Biochemist: The target is a bacterial CoA-binding domain-containing protein: MWTAPDDATIAQILRDTKTIAIVGVSANPDRPSHGVYRYLAEHSPYRIFLVNPTISELDGKTVYPSLDALPETPDVVDVFRRPEELAGIAQEAIDIGARTLWFQLDLVDLDAANKATEAGLQVVMDRCTEIEFARLGPH

The starting binder is an antibody Fv, with heavy chain (HC) and light chain (LC) each numbered sequentially: VH: DVQLQESGPSLVKPSQTLSLTCSVTGDSISYYSWSWIRKFPGNRLEYMGFVSVFFDPYYNPSLKSRISITRDTSKNQYYLDLNSVTTEDTATYYCANSRGDYWGQGTLVTVSA VL: DIVLTQSPATLSVTPGNSVSLSCRASQSVSTAIHWYQQKSHESPRLLIKYTNTLESGIPSRFSGSGSGTDFTLSINSVETEDFGMYFCQQAYNRSRTFGGGTKLEIK

Co-folded model of the target and the binder:
């Protein structure tokens, strides 16, 4: 059963992370997924993978069509997708063996979170990786 | 610290549109979801809906097409419009962030002829 | 839609004693229950998120438990500042329904 992580747990996740896949990244600079990508690229030590089936490149970096197309398993799967897509993405994160499934602000799916938790993933929901990194991340 | 403040009329006539503003200070509304909640006489709370940075607004189905929640990031404000009000819309209206840890003081709006 | 039923409607207690407030959902909400306190003429104050996660600054005498349809807010050794209304809210879906509230009052 999923329980909301406390600040110590979030800090540990952010400290232990080396790779992050941003699912639903947008090329539109007015979209939050673009802003979070830019923030993490500029301020974090993380290697960032970009995932979006509708585009193939952003800032000269490859954008992958799906999680299973990534060249390695990311530590964190950071999700900016519609609520009805969350269950499918959770299953993909489970299948590739990611350590953490992270649903951005306004994204909550308790059934998907329970499933991922039972599969051994840490799950964060309804939080922004940029905000939490600024607050609790390694510097 | 984050602070929220509701503003708008305290008295609205039936059939009119209730329009409220929530002014946010201490943080940007650009990355958060922001809600409106109301408390009826008799202490019943109703979640009215939210405006989201990432997605379309959510509106409580009980309010149907009468409700609109919008935002203006340049002013750091978000708004409630409730159309075609009746006396049953008399309530204290709160703005809050969607996490629920910051709330405005609330503003009593009376709908009366 | 998801209906939350809180009981009792009013709970009278002598300070120093412990109480439990019930919230029952019409269908499973997993662990997605939040608890708020509201005193007269004040805004709601978030106490607990997701059943049992105590918010920053909330005294440890507050705790929560439950899953599925049955949830409990417990206050160990009630203090005079604890009197007021308590509301549960489901966060399982976007409707974010509130319960009808429990009034905690001095015996």
């Amino acid at each position: 059963m999923w329980t909301a992580p406390d600040d110590a747990t979030i800090a540990q996740i952010l400290r232990d992370t080396k790779t992050i896949a941003i699912v639903g990244v947008s090329a539109n600079p007015d979209r939050p997924s673009h802003g979070v990508y830019r923030y993490l690229a500029e301020h974090s030590p993380y290697r960032i993978f970009l995932v979006n089936p509708t585009i193939s490149e952003l800032d000269g970096k490859t954008v992958y069509p799906s999680l299973d197309a990534l060249p390695e398993t990311p530590d964190v799967v950071d999700v900016f997708r519609r609520p009805e897509e969350l269950a499918g993405i959770a299953q993909e994160a489970i299948d590739i063996g990611a350590r953490t499934l992270w649903f951005q602000l306004d994204l909550v799916d308790l059934d998907a979170a329970n499933k991922a938790t039972e599969a051994g993933l840490q799950v964060v929901m309804d939080r922004c990786t940029e905000i939490e990194f600024a607050r609790l991340g390694p510097h | 610290d984050v602070q929220l403040q509701e503003s708008g009329p305290s008295l609205v006539k039936p059939s009119q549109t209730l329009s409220l503003t929530c002014s946010v200070t201490g943080d940007s509304i650009s990355y958060y979801s922001w809600s409106w909640i109301r408390k009826f006489p008799g202490n019943r709370l109703e979640y009215m809906g939210f405006v989201s940075v990432f997605f379309d607004p959510y509106y409580n189905p009980s309010l149907k097409s009468r409700i609109s929640i919008t935002r203006d990031t340049s002013k750091n404000q978000y708004y409630l419009d409730l159309n075609s009000v009746t006396t049953e819309d008399t309530a204290t209206y709160y703005c809050a962030n969607s996490r629920g840890d910051y709330w405005g003081q609330g503003t009593l709006v009376t709908v009366s002829a | 839609d998801i209906v939350l039923t809180q009981s009792p409607a009013t709970l009278s207690v002598t300070p120093g004693n412990s109480v439990s407030l019930s919230c029952r959902a019409s269908q499973s909400v997993s662990t997605a229950i939040h608890w708020y306190q509201q005193k007269s003429h004040e805004s709601p104050r978030l106490l607990i998120k997701y059943t049992n996660t105590l918010e920053s600054g909330i005294p440890s005498r507050f705790s929560g438990s439950g899953s599925g349809t049955d949830f409990t807010l417990s206050i160990n050794s009630v203090e005079t500042e604890d009197f007021g209304m308590y509301f549960c809210q489901q966060a399982y879906n976007r409707s974010r329904t509130f319960g009808g509230g429990t009034k905690l009052e001095i015996k």

Where do they meet?

Structural biologist: The structures are computed rather than measured, as is every verdict on whether a change helps, harms or preserves binding. The HC starts against target loops carrying R81, R82, L105 and D106, and against P32. The LC covers the target's N-terminus and a helix bearing L110, D111 and N114.

Biochemist: What happens with HC S33→Y/LC S30→Q?

Structural biologist: The modelled interaction gets much stronger. HC S33, in CDR-H1, hydrogen-bonds to target D106; tyrosine lies against that residue and makes a backbone hydrogen bond with it. In CDR-L1, glutamine keeps the serine's contact with target L110 and bond to N114, and also reaches M1.

The pose shifts too: HC Y31 engages target D30 and R31, while HC V53 and F54 leave P32. Larger side chains may fill the interface better, though neither can take sole credit. Both carry forward in the best design so far.

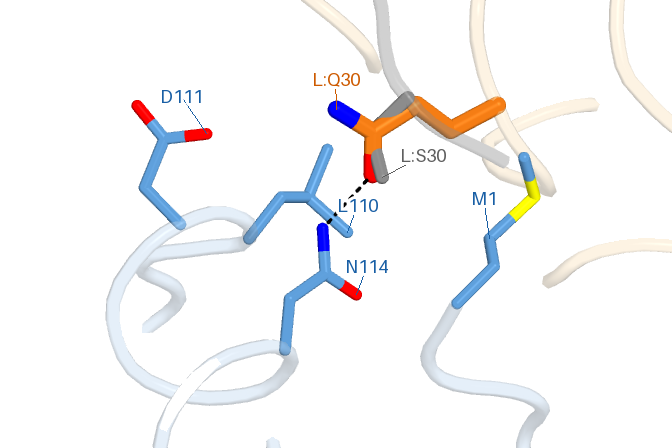
LC S30→Q beside target M1, L110, D111 and N114, with the old side chain gray, the new one orange and target residues blue. Here and below, any dashes link polar atoms that lie close in one sampled model; the description keeps to bonds found in a majority of the models.

Biochemist: And HC Y33→V/LC T31→S?

Structural biologist: That candidate is a far poorer predicted binder and is set aside. It has no reliable placement on the target, so I can only infer from the old contacts. Valine offers less surface to target D106, and serine lacks the methyl of LC T31, which touches target M1 and bonds to the W2 backbone.

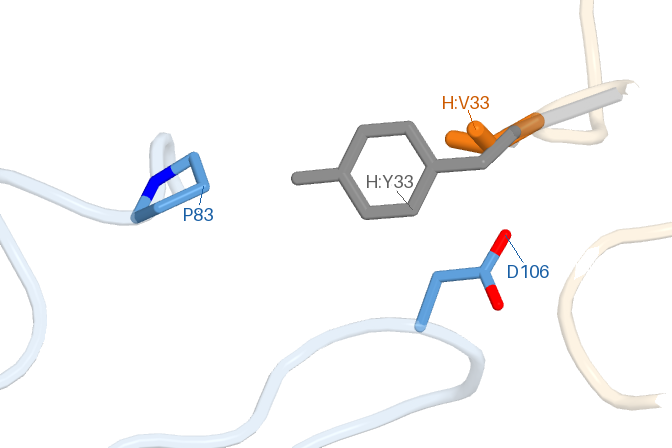
HC Y33→V laid onto the earlier pose, with target P83 and D106.

Biochemist: How about HC Y31→N/Y32→R?

Structural biologist: The pair is predicted to weaken binding sharply and is dropped. HC Y31 lies along target D30, R31 and P32, and HC Y32 covers P32, L105 and D106. No dependable pose emerges, perhaps because both rings go at once and a charge arrives beside nonpolar L105.

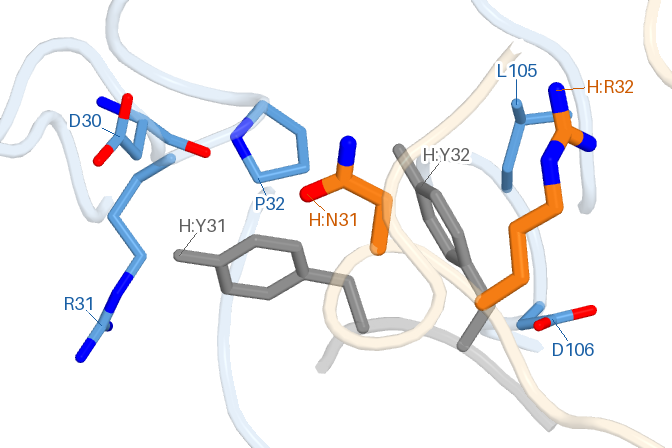
HC Y31→N/Y32→R laid onto the earlier pose, with target D30, R31, P32, L105 and D106.

Biochemist: What does LC Y92→G do?

Structural biologist: It comes out far behind in the prediction, so tyrosine stays. This CDR-L3 ring rests against target L110, and without it the complex is uncertain. Glycine probably leaves the leucine uncovered and may loosen the loop as well.

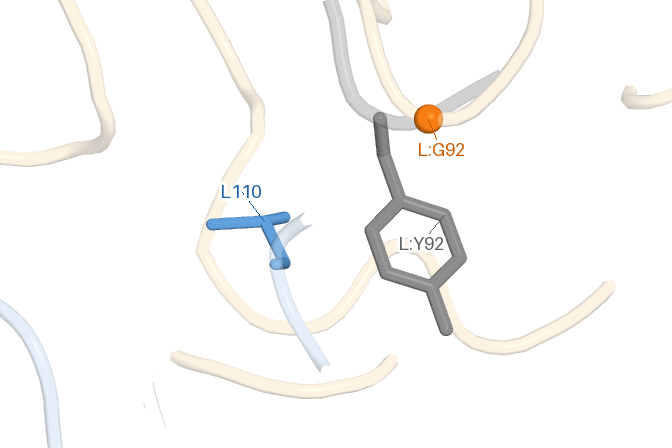
LC Y92→G with target L110.

Biochemist: And HC Y31→R/LC Q30→D?

Structural biologist: The modelled interaction gets much weaker, with no trustworthy pose, and neither change is kept. Arginine replaces a ring that touches target R31, risking repulsion. Aspartate is shorter than the glutamine spanning target M1, L110 and N114, and adds negative charge near D111. Either could be responsible.

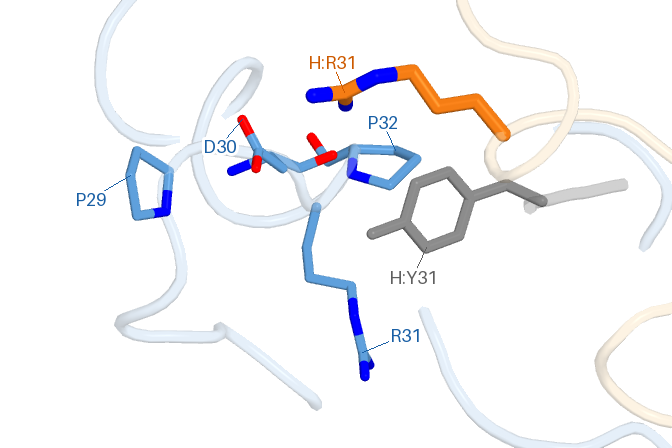
HC Y31→R laid onto the earlier pose, with target P29, D30, R31 and P32.

Biochemist: What about HC Y32→R/Y33→I?

Structural biologist: This is a much poorer predicted binder, and it is discarded without a credible docking. The two tyrosines cover target P32, L105 and D106. Arginine might seem suited to the aspartate, but it and a branched isoleucine probably cannot reproduce those flat surfaces.

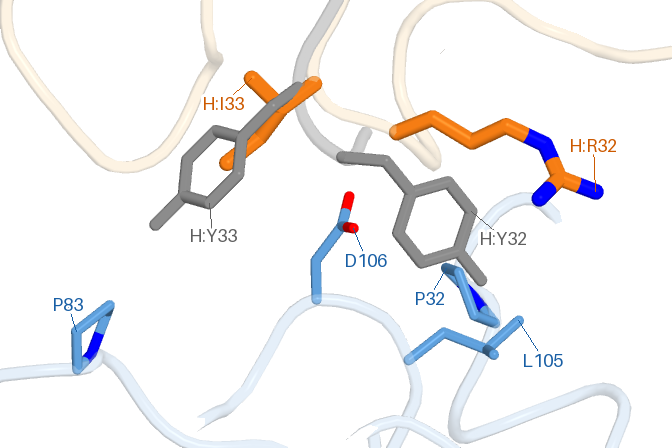
HC Y32→R/Y33→I laid onto the earlier pose, with target P32, P83, L105 and D106.

Biochemist: How does HC Y32→N/R99→K fare?

Structural biologist: It falls far behind in the prediction and is not retained. HC R99, in CDR-H3, now touches target L105 and D126 and forms a salt bridge with D106. Lysine keeps the charge with different hydrogen-bonding geometry, while asparagine removes the ring beside L105. With the new pose unresolved, I cannot separate their effects.

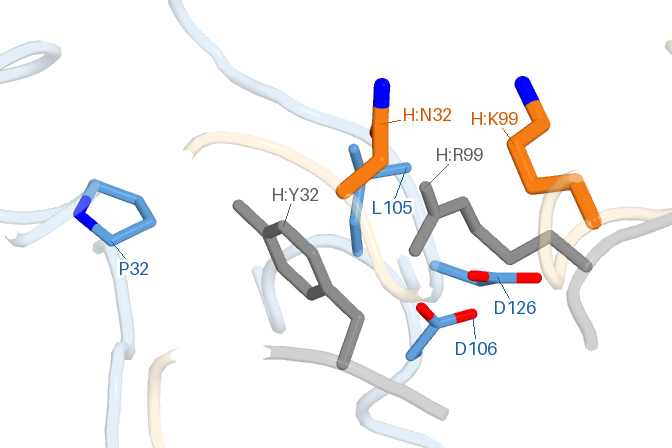
HC Y32→N/R99→K with target P32, L105, D106 and D126.

Biochemist: And HC F54→G?

Structural biologist: Predicted binding weakens greatly, so phenylalanine remains. This CDR-H2 ring lies against target R82, and aromatic faces generally suit arginine's flat, charged end. Glycine gives no convincing complex, plausibly through losing that contact or making the loop too flexible.

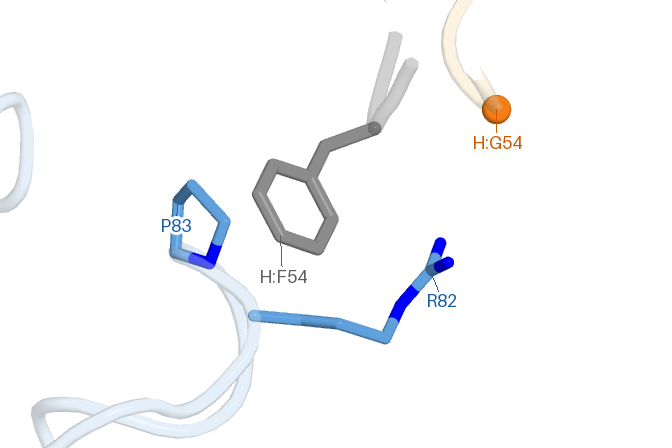
HC F54→G laid onto the earlier pose, with target R82 and P83.

Biochemist: What follows from HC Y33→F/R99→F?

Structural biologist: The modelled interaction is far weaker, and the pair is left behind. HC 33 keeps its ring beside target D106 but loses its hydroxyl, and HC 99 can no longer form the salt bridge. The placement is uncertain, but I suspect D106 and D126 are left short of polar partners.

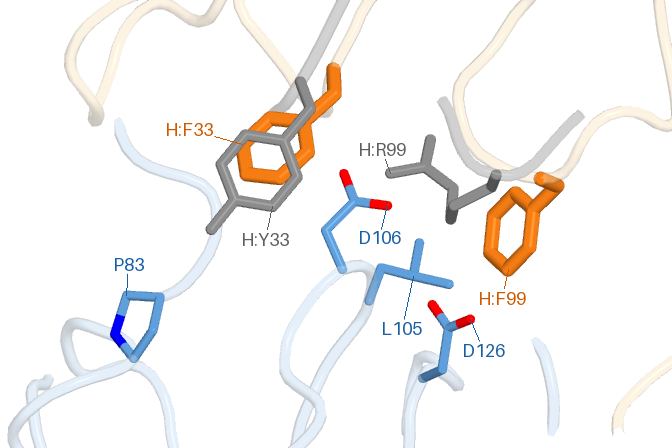
HC Y33→F/R99→F with target P83, L105, D106 and D126.

Biochemist: And HC Y31→W/R99→K?

Structural biologist: That candidate also trails badly in the prediction and is dropped, with no reliable pose. Tryptophan may crowd the place where tyrosine bonds to the target D30 backbone, or lysine may meet D106 less well than arginine. Neither is isolated.

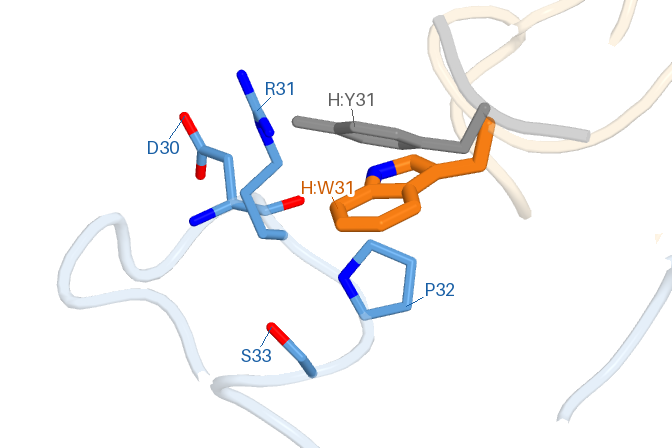
HC Y31→W laid onto the earlier pose, with target D30, R31, P32 and S33.

Biochemist: What about HC R99→Q?

Structural biologist: It is predicted to strengthen binding greatly and becomes the best design so far. Glutamine gives up the salt bridge but stays against target L105 and hydrogen-bonds to both D106 and D126. A compact, neutral amide may fit between them better, and it removes a positive charge that started close to target R127.

Elsewhere, LC Y50 gains contact with target A4 and D126, and HC F54 with D30. HC Y31 loses its bond to D30, HC Y32 leaves D106, and HC F55 leaves P83.

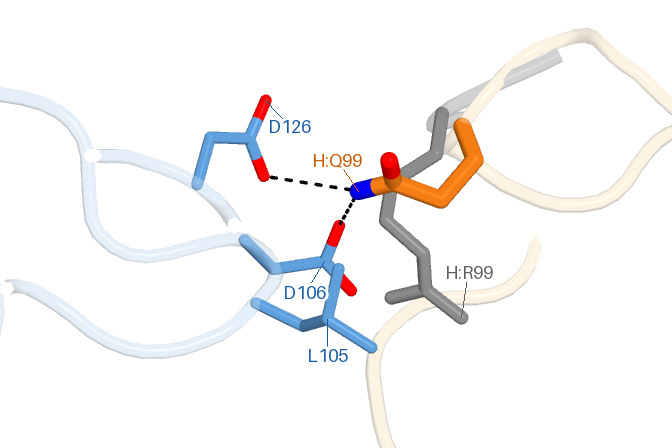
HC R99→Q with target L105, D106 and D126.

Biochemist: How does HC Y31→N/F55→D do?

Structural biologist: It is a better predicted binder, and both changes join the best design so far. HC Y31 touches target P32, whereas asparagine only grazes P32 and L105. HC F55 touches target R82, whereas aspartate finds no lasting partner.

Those losses don't explain the gain, but the neighbors adjust. HC S30 meets target D30, HC V53 returns to P32 and HC F54 moves from D30 to R81, while HC Y32 leaves P32. Smaller residues may let the loops settle, and negative charge may suit the nearby arginines. Asparagine at HC 31 fared poorly earlier, but alongside HC Y32→R and before Q99.

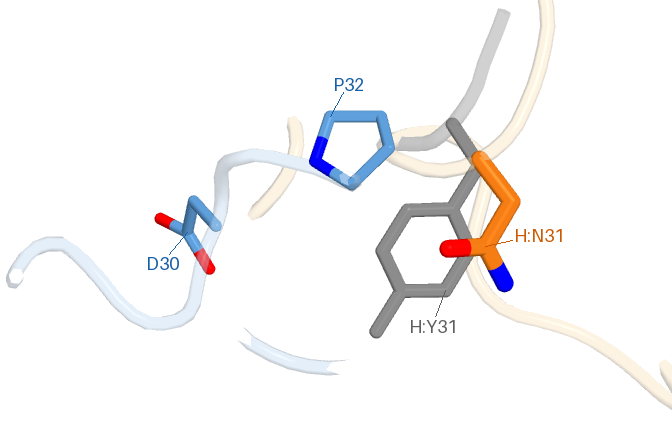
HC Y31→N with target D30 and P32.

Biochemist: And HC N31→D/LC Y50→R?

Structural biologist: Predicted binding drops steeply, the pose becomes doubtful, and neither is kept. LC Y50, in CDR-L2, lies against target W2, A4 and D126 and hydrogen-bonds to D126. Arginine probably cannot fill both roles and may be repelled by R127. Aspartate at lightly engaged HC 31 could also sit badly near target D30.

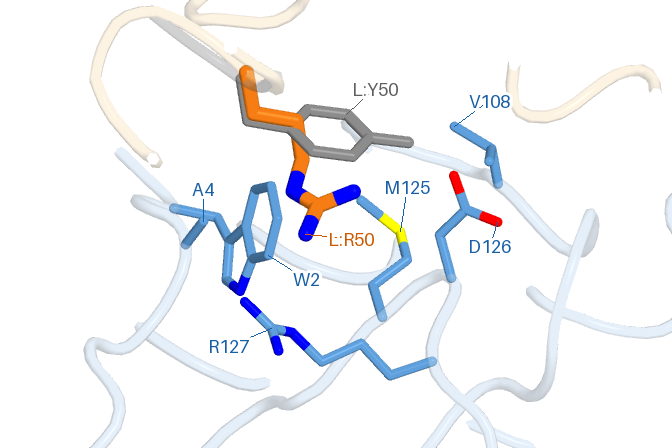
LC Y50→R laid onto the earlier pose, with target W2, A4, V108, M125, D126 and R127.

Biochemist: What does HC Y32→F do?

Structural biologist: It comes out about level in the prediction, so tyrosine stays. Both rings rest against target L105, which suggests the hydroxyl adds little here.

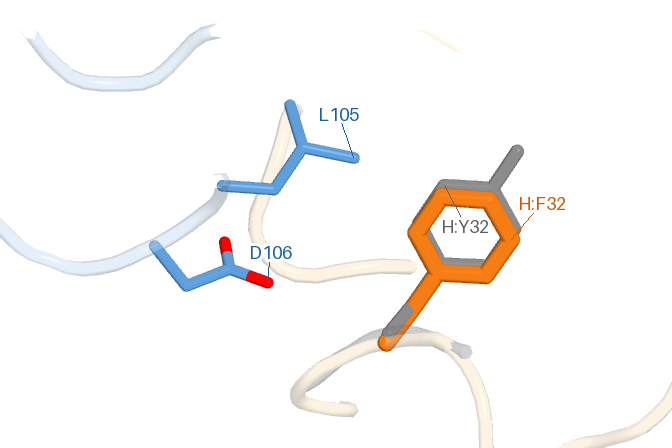
HC Y32→F with target L105 and D106.

Biochemist: And HC S30→G/N31→T?

Structural biologist: The modelled interaction is essentially unchanged, and the pair is not adopted. Serine's contact with target D30 fades to glycine's light brush with D30 and P32, while threonine skims P32 and L105 as asparagine does. Both positions seem peripheral.

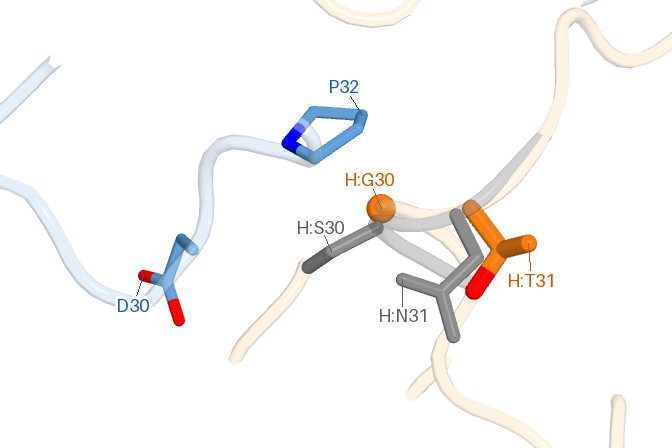
HC S30→G/N31→T with target D30 and P32.

Biochemist: How about HC S30→L/S98→N?

Structural biologist: Predicted binding holds roughly steady, so the best design so far stands. Leucine touches target D30 as serine does, and HC 98 hardly reaches D106 with either side chain. HC V53 loses contact with target P32, at no evident net cost.

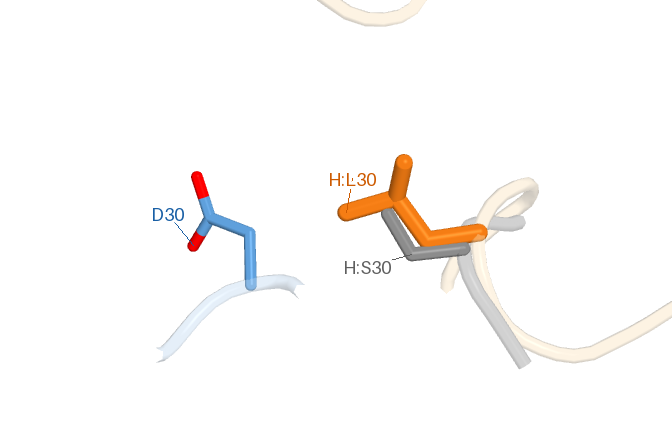
HC S30→L with target D30.

Biochemist: Which design is best overall?

Structural biologist: The one with HC Y31→N/S33→Y/F55→D/R99→Q and LC S30→Q, a far better predicted binder than the start, with a confidently modelled interface: VH: DVQLQESGPSLVKPSQTLSLTCSVTGDSISNYYWSWIRKFPGNRLEYMGFVSVFDDPYYNPSLKSRISITRDTSKNQYYLDLNSVTTEDTATYYCANSQGDYWGQGTLVTVSA VL: DIVLTQSPATLSVTPGNSVSLSCRASQSVQTAIHWYQQKSHESPRLLIKYTNTLESGIPSRFSGSGSGTDFTLSINSVETEDFGMYFCQQAYNRSRTFGGGTKLEIK

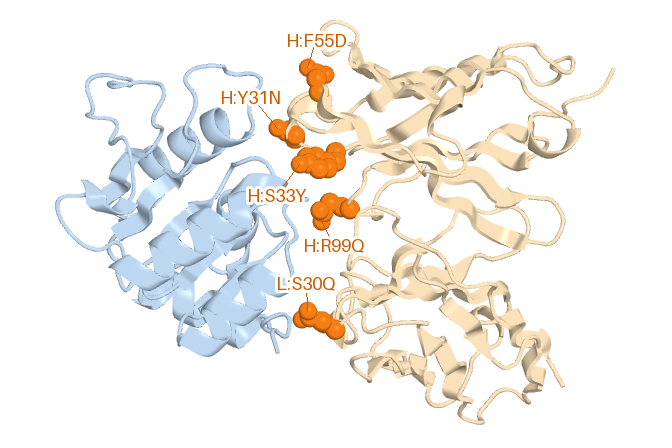
The whole final complex, target pale blue and binder pale orange, with side chains that differ from the start as orange spheres.

Biochemist: So what does this target want?

Structural biologist: The predictions favor rings against its exposed side chains: tyrosine or phenylalanine at HC 32 for L105, HC Y33 for D106, HC F54 for R81 and R82, LC Y50 for W2 and A4, and LC Y92 for L110. They favor glutamine at HC 99, bonding to target D106 and D126, and at LC 30, bonding to D111 and N114. LC T31 holds the target's N-terminus, and salt bridges join HC D56 to target R82 and LC K49 to target D126. HC 30, 31 and 98 appear more forgiving, and HC 55 need not be aromatic.

The predictions argue most directly against glycine at HC 54 or LC 92, and against keeping arginine at HC 99. Arginine in place of an interface tyrosine also fares poorly, as does replacing HC Y33, though that evidence comes only from paired changes.